# Reshaping a minibinder's interface with a Chitinophaga DUF4272 protein

The target is a DUF4272 domain-containing protein from Chitinophaga, and the sequence here may cover just one domain.

Target sequence: MLAARITRIEERLAQHGINNYQIAYPEYLNFDHQLFATPREVGCRVMILLAIAYTIQDNSKKFGIVNWLKNENIWSYVSEKETIYLNGGTVSDDTLMALCWRIEAAYILAWSLNLVKDRPVPGQELSEEQISELIDSLPALGDNLGDFLDRLYFRSPEEIYDENIFYELTTTHYRDTLFAGRRSTADVHVPASFERHLALNWLRRFMNVRDWDLTDTSTL

Starting binder, 64 residues: GFNEKERKEIARRRLVVIEAELGQYTDEEILEIVQADSDDEEVKALNKYMKNLLVDYYYYLSVL

This is the structural model for those sequences.
Amino acid sequence: MLAARITRIEERLAQHGINNYQIAYPEYLNFDHQLFATPREVGCRVMILLAIAYTIQDNSKKFGIVNWLKNENIWSYVSEKETIYLNGGTVSDDTLMALCWRIEAAYILAWSLNLVKDRPVPGQELSEEQISELIDSLPALGDNLGDFLDRLYFRSPEEIYDENIFYELTTTHYRDTLFAGRRSTADVHVPASFERHLALNWLRRFMNVRDWDLTDTSTL
Amino acid sequence: GFNEKERKEIARRRLVVIEAELGQYTDEEILEIVQADSDDEEVKALNKYMKNLLVDYYYYLSVL
């Protein structure tokens, strides 16, 4: 069980140019899925992230999005930084960059809920086809969300956790090579991988952090 | 939304600042800081600062 999971993760890392990495502590793959965010919480997060991605493309939609999230009673799931952004406040360049990639977080969370078929490709940002699949799997922005949110369920918690570990080890590889004075040649899309890593850390409540804004991809 | 041109413009602005901060150190000093293993709180703080700065540098270079 643990040995097979280790082998699959290490093989995927090798396929993407992260070679010779070995998981030294098999207990690292132990998890308790009851500590995860609930499927409903994850569904709320997906809808909020999609709504933000929409407002990044068209800022004139912020007011309607804010009203819709309030009317659907999920405004309380919006983070503090997201609140500032949606209300027209000033956010840092780091926050603006992160907001540009939130579609990546939305996709992998939707994948965890069985709403899209395939994991994203590590070496590439989402394709137009994958973004279309995501949009088609969800209620339209402005729709009633209650029935949708109430019927959600996770895919295999083991699959979710192991995908999180793949990105954790990818981030570890970047940092280890960079801290040794080298650059990684791994076949992984850096901004997309950071968003996917962050989203899954949030889902599993990494370090008991529940706040989206405080969720960290640091392994230091 | 933010298209590729806008993302690259953010990255360029951030890299100007990051490169100025890195330029206060030699390559040898940077390596010493990130590889430091000490109980001293000031050494640990500098280690964390430099590691975060290098990760940000790598991130924004990948955006360009």

The site is mostly helical. Binder helix 1 lies along the target's Ile56, Asp93, Asp94, Met97 and Cys100. Helix 3 shares Asp94 and Met97 and extends over a largely nonpolar surface that includes Leu178, Phe179, Val190 and Phe194, while helix 2 also reaches Phe179.

All structures and binding outcomes here are computed, not measured. Each candidate is made from, and compared with, the current lead, meaning the best design so far.

## The flanks of the site

Variant F2L/A11G/L54F is predicted to preserve affinity. The binder's Leu2 keeps the target's Leu96 and Cys100 but lets go of Ile56, and Gly11 only grazes target Met97, as alanine did. Binder Phe54 adds target Phe179 to its Leu178 contact, and Phe179 trades the binder's Lys51 and Val55 for Ile30 and Leu31. Gains and losses may cancel, and the starting design stays.

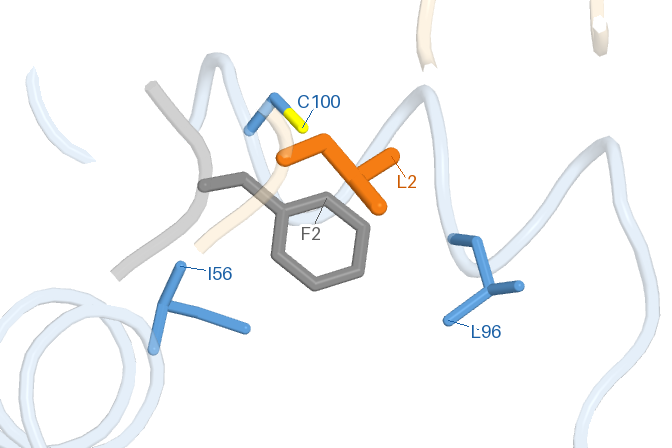
F2L beside target Ile56, Leu96 and Cys100, with the old side chain in gray, the new one in orange and target residues in blue. Here and below, any dashes link polar atoms that lie close in one sampled model; the description keeps to bonds found in a majority of the models.

The computed affinity of G1T/R7L/Y59I, set against the current lead, comes out behind. Binder Thr1 lacks glycine's backbone hydrogen bonds to target Ile56 and Gln57, and Leu7 no longer reaches target Trp101. Where the binder's Tyr59 covers the target's Met97, Pro191 and Phe194, isoleucine meets only Phe194. Any of these losses could contribute.

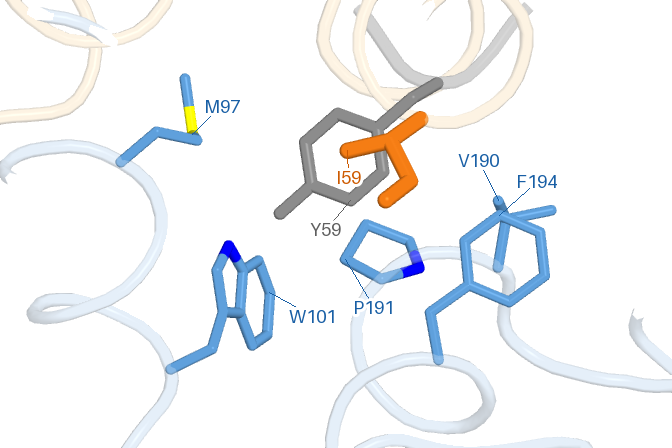
Y59I among target Met97, Trp101, Val190, Pro191 and Phe194.

Carrying K51Y, the binder is predicted to bind far better than the current lead. Tyr51 keeps lysine's contact with target Phe179 and adds Leu220, so an aromatic ring plausibly suits this nonpolar spot. The binder's Phe2 also moves, from target Ile56, Leu96 and Cys100 to Ala53, Tyr54 and Ile103, so the gain need not be entirely local. K51Y is carried forward.

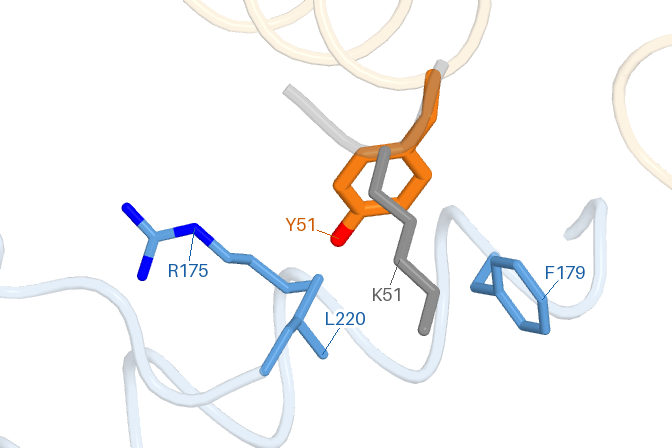
K51Y near target Arg175, Phe179 and Leu220.

## Helix 1 and the target's aspartate pair

With R14K in place, the modelled binder plausibly binds about the same. Lysine, like arginine, rests against target Asp93 and forms a salt bridge with Asp94, which suggests that either positive side chain serves. The lead keeps Arg14.

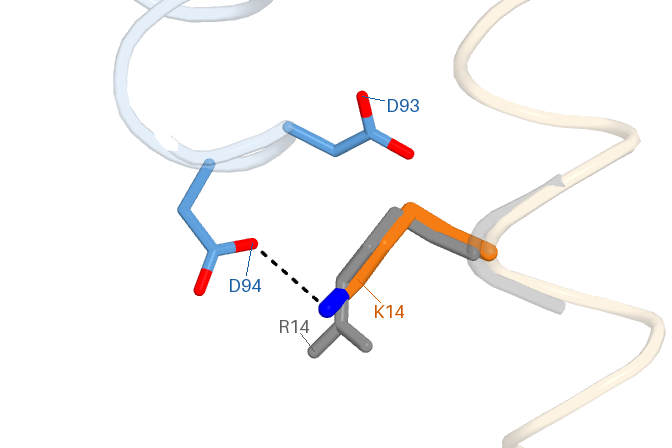
R14K facing target Asp93 and Asp94.

The E6L variant's predicted affinity seems lower than the current lead's. Binder Glu6 lies against target Ile56, whereas leucine contacts Cys100. Nearby, the binder's Asn3 loses its hydrogen bond to the backbone of target Ala53, and Phe2 exchanges target Tyr54 for Gln57. The cost may come from unsettling these neighbors.

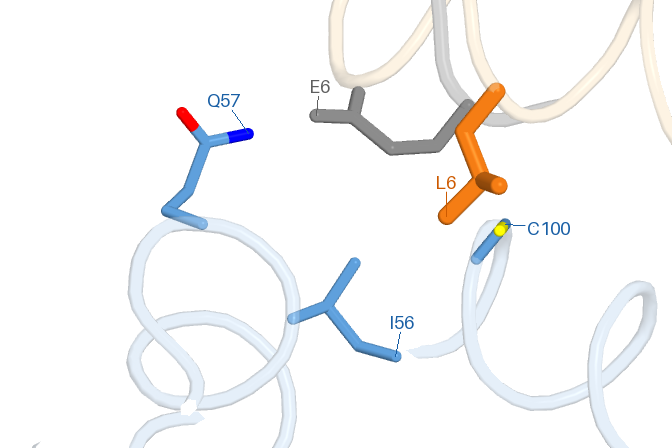
E6L beside target Ile56, Gln57 and Cys100.

Variant R13K is computed to be affinity-preserving. Binder Lys13 retains the salt bridge to target Asp93 and also nestles against it, again suggesting that the shared charge is enough. Binder Tyr51 loses touch with target Leu220 at no evident net cost. The lead keeps Arg13.

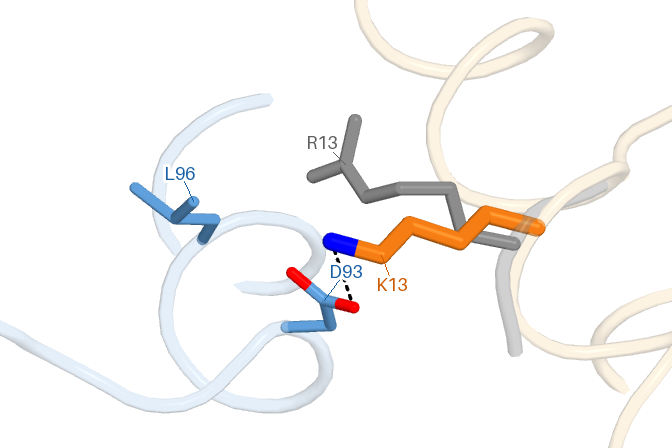
R13K near target Asp93 and Leu96.

## Across helices 1 and 3

The predicted affinity of E6D/Y58H/Y60F comes out far behind the current lead's. The shorter Asp6 only brushes target Ile56, and His58 keeps target Leu178 but loses Arg183. Binder Phe60 still covers target Met97, but has no hydroxyl to hydrogen-bond with Asp94. Each substitution gives something up, so none can be singled out.

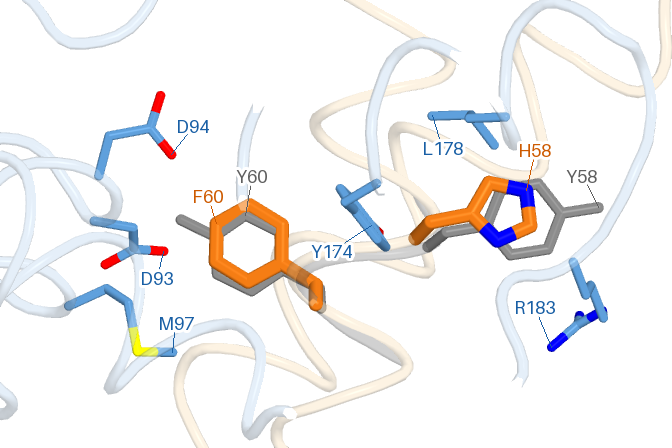
Y58H and Y60F with target Asp93, Asp94, Met97, Tyr174, Leu178 and Arg183.

Carrying E6L/R14E/V55D, the binder is expected to bind far worse. It cannot be placed reliably on the target, so only the old contacts offer clues. Glu14 puts a negative charge where arginine pairs with target Asp94, and Asp55 puts another where valine touches target Leu178. Repulsion and the cost of burying a charge are both plausible, on top of whatever Leu6 does.

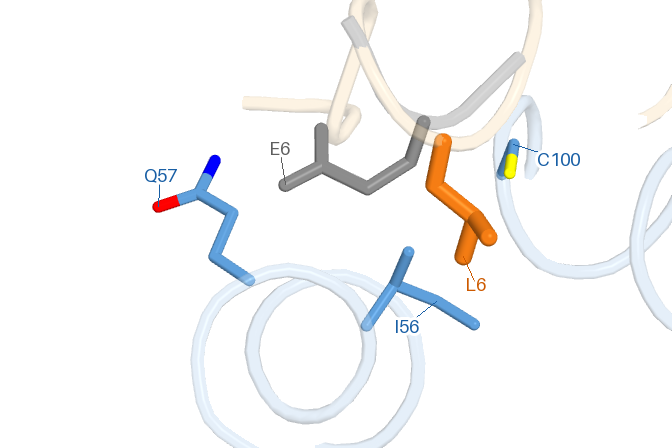
E6L near target Ile56, Gln57 and Cys100, with the variant laid onto the earlier design's pose.

With F2I/R14N/Y59V in place, predicted binding is far worse, again without a trustworthy placement. In the lead, Phe2 sits among the target's Ala53, Tyr54, Ile103 and Ile131, and Tyr59 spans target Met97, Pro191 and Phe194. Shrinking both while removing the charge opposite target Asp94 probably weakens several anchors at once.

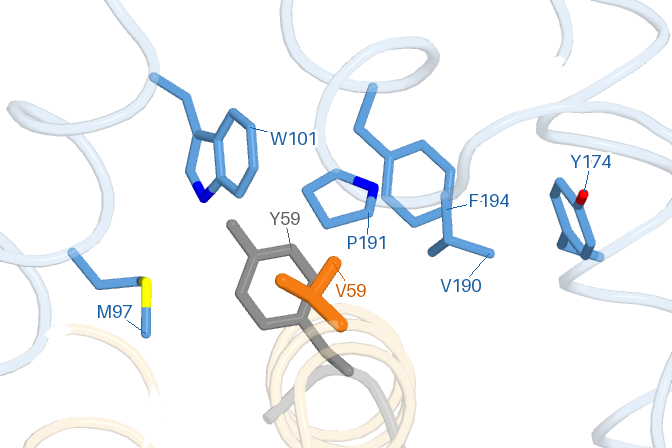
Y59V among target Met97, Trp101, Tyr174, Val190, Pro191 and Phe194.

The N3L/E6L/Y51K variant's computed affinity appears higher than the current lead's. Binder Asn3 had hydrogen bonds to target Gln57 and the backbones of Ala53 and Cys100. Now Leu3 and Leu6 both settle against Cys100, and the restored Lys51 keeps target Phe179 but not Leu220. The binder's Arg7 gains a hydrogen bond to the Cys100 backbone, Arg14 fits more closely against target Asp94, and Phe2 shifts to target Gln57.

Since E6L alone is unfavorable, context evidently matters. Perhaps Leu6 fits once there is no Asn3 network to disturb, though no candidate tests that separately. This becomes the current lead, with both leucines carried forward and Tyr51 dropped.

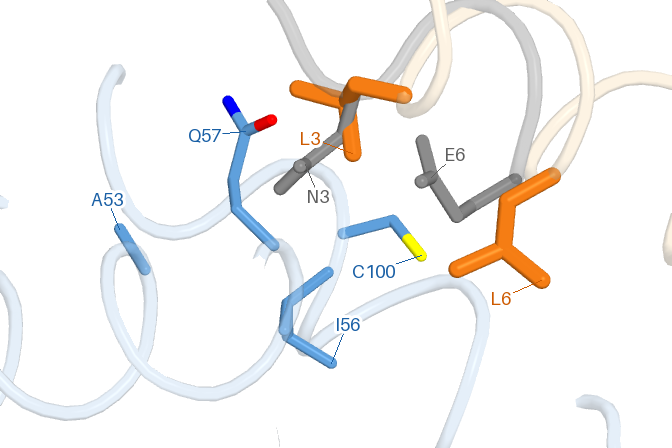
N3L and E6L beside target Ala53, Ile56, Gln57 and Cys100.

## Around the target's Met97

Variant F2Y/R7A/S62D is predicted to lower affinity. The binder's Tyr2 and Asp62 keep their target partners, Gln57 and Val190 respectively. Ala7 retains only target Met97, giving up arginine's contacts with Cys100 and Trp101, its backbone hydrogen bond and its salt bridge to Glu125. That makes R7A the likeliest cause, although it is not isolated.

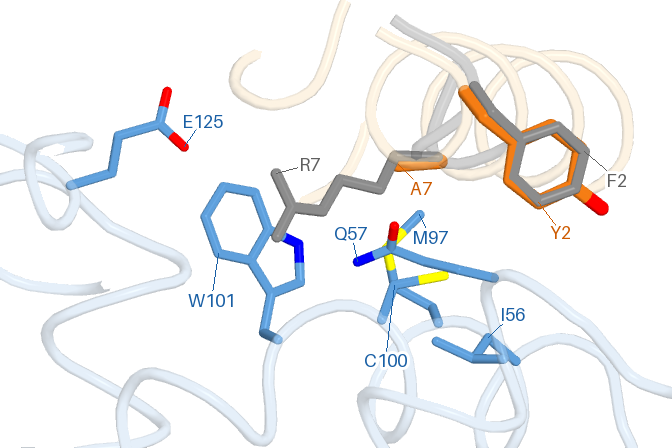
R7A and F2Y with target Ile56, Gln57, Met97, Cys100, Trp101 and Glu125.

The modelled affinity of L3Y/I10N/R14N comes out far behind. Binder Tyr3 leaves target Cys100 for Ala53, Ile56 and Gln57, hydrogen-bonding to the Ala53 backbone. Asn10 keeps target Met97 but loses isoleucine's contacts with Asp93 and Leu96, and Asn14 cannot form the salt bridge to target Asp94. Helix 3 seems to loosen too, as binder Tyr60 loses its bond to Asp94 and Val63 leaves Met97.

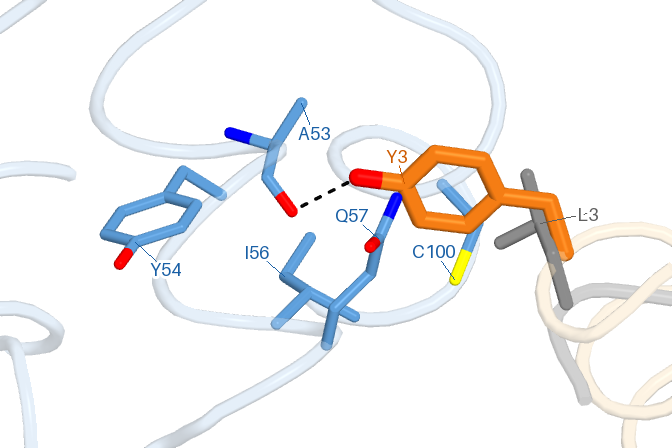
L3Y among target Ala53, Tyr54, Ile56, Gln57 and Cys100.

Carrying Y59F, the binder is predicted to bind like the current lead. Phenylalanine covers the target's Met97, Pro191 and Phe194 just as tyrosine does, so the ring appears to do the work without the hydroxyl. Tyr59 stays.

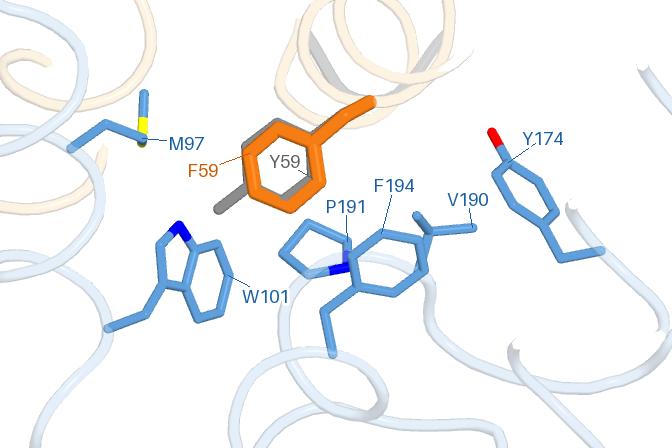
Y59F among target Met97, Trp101, Tyr174, Val190, Pro191 and Phe194.

With I10W in place, computed binding is far worse. Tryptophan still meets the target's Leu96 and Met97 but loses Asp93, and the binder's Tyr59 comes away from Met97. The indole is probably too bulky for the space isoleucine fills, disturbing the neighboring helix as well.

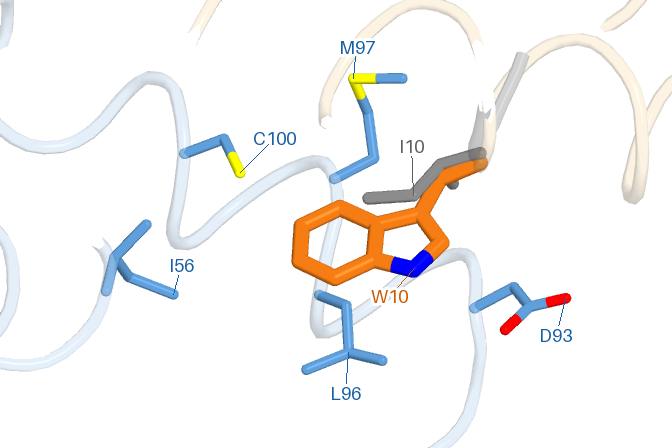
I10W near target Ile56, Asp93, Leu96, Met97 and Cys100.

## The margins of the interface

The L46K variant's predicted affinity seems the same as the current lead's. Neither leucine nor lysine at this helix 3 position makes lasting contact with the target, which fits a neutral result. The lead is unchanged.

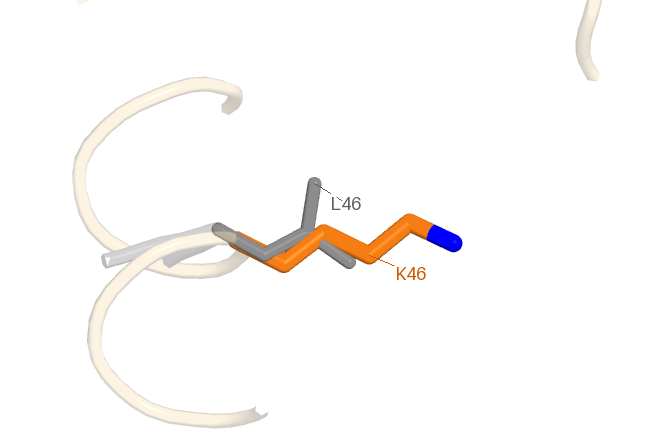
L46K, with no target residue close enough to draw.

Variant A11I/R13M/K51L is computed to be strongly affinity-lowering, and no dependable binding geometry emerges. Met13 removes the charge that pairs with target Asp93, Ile11 adds bulk where alanine skims target Met97, and Leu51 replaces the lysine against target Phe179. Their shares of the loss cannot be separated.

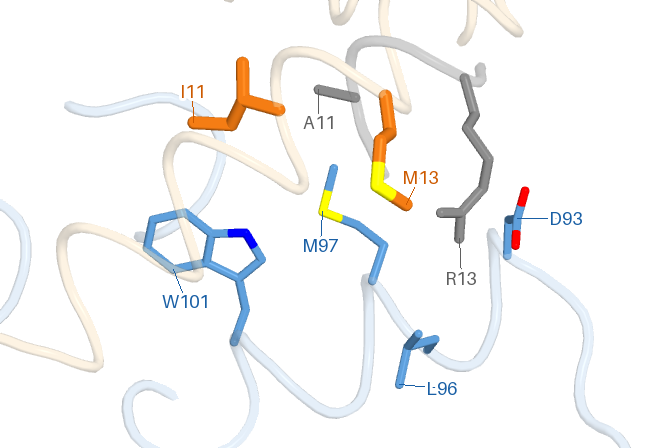
R13M and A11I with target Asp93, Leu96, Met97 and Trp101.

The predicted affinity of A11F, set against the current lead, comes out far behind. Phenylalanine, like alanine, makes only glancing contact with target Met97, while binder Val63 moves from Met97 to target Pro191. These contacts do not explain so large a drop, though the ring might disturb how the binder's own helices fit together.

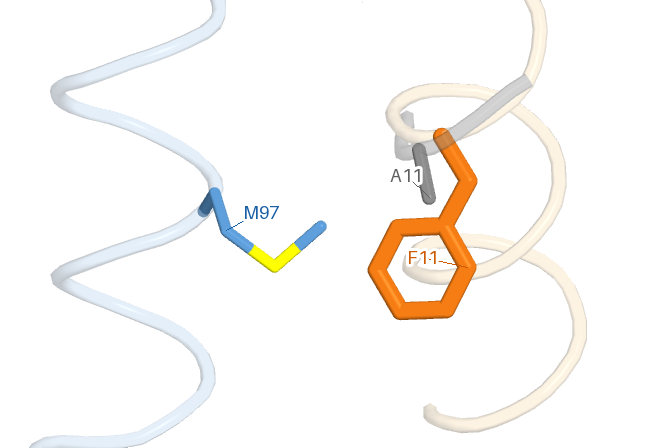
A11F beside target Met97.

## The interface as a whole

The best design overall is the N3L/E6L/Y51K candidate. Because position 51 returns to lysine, it differs from the start only by N3L/E6L. It is predicted to bind far better than the start, and its interface is modelled with confidence.

Final binder: GFLEKLRKEIARRRLVVIEAELGQYTDEEILEIVQADSDDEEVKALNKYMKNLLVDYYYYLSVL

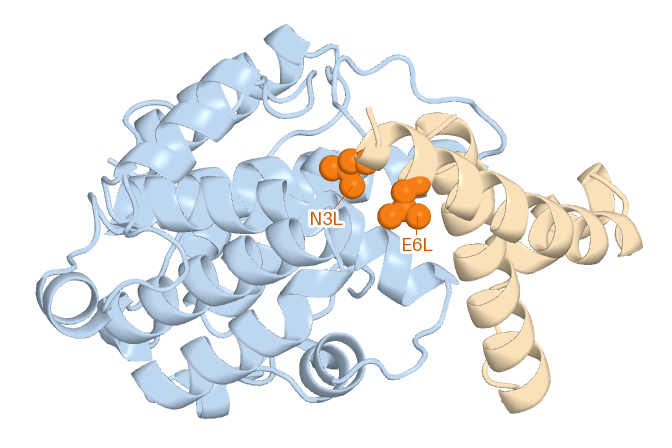
The final complex, with the target in pale blue, the binder in pale orange and the side chains changed by N3L/E6L as orange spheres.

On binder helix 1, the predictions favor leucines at positions 3 and 6 together, against target Cys100. They also favor keeping Arg7, which reaches the target's Cys100, Trp101 and Glu125, along with a medium-sized nonpolar residue at 10 and a small one at 11. Binder positions 13 and 14 appear to want positive charge opposite target Asp93 and Asp94, with lysine tolerated at either one.

On helix 3, they favor an aromatic ring at 59, tyrosine or phenylalanine, over the target's Met97, Pro191 and Phe194. The binder's Val55, Tyr58 and Tyr60 look worth keeping, though that evidence comes from combined substitutions. Tyrosine at 51, beside target Phe179, gives a large predicted gain in the starting design but is untested with the leucine pair.

The predictions argue against large aromatics at binder positions 10 and 11, and against Leu6 alongside Asn3 in the Tyr51 background. They also disfavor combinations that shrink position 59, or that remove or reverse the positive charges facing the target's aspartates.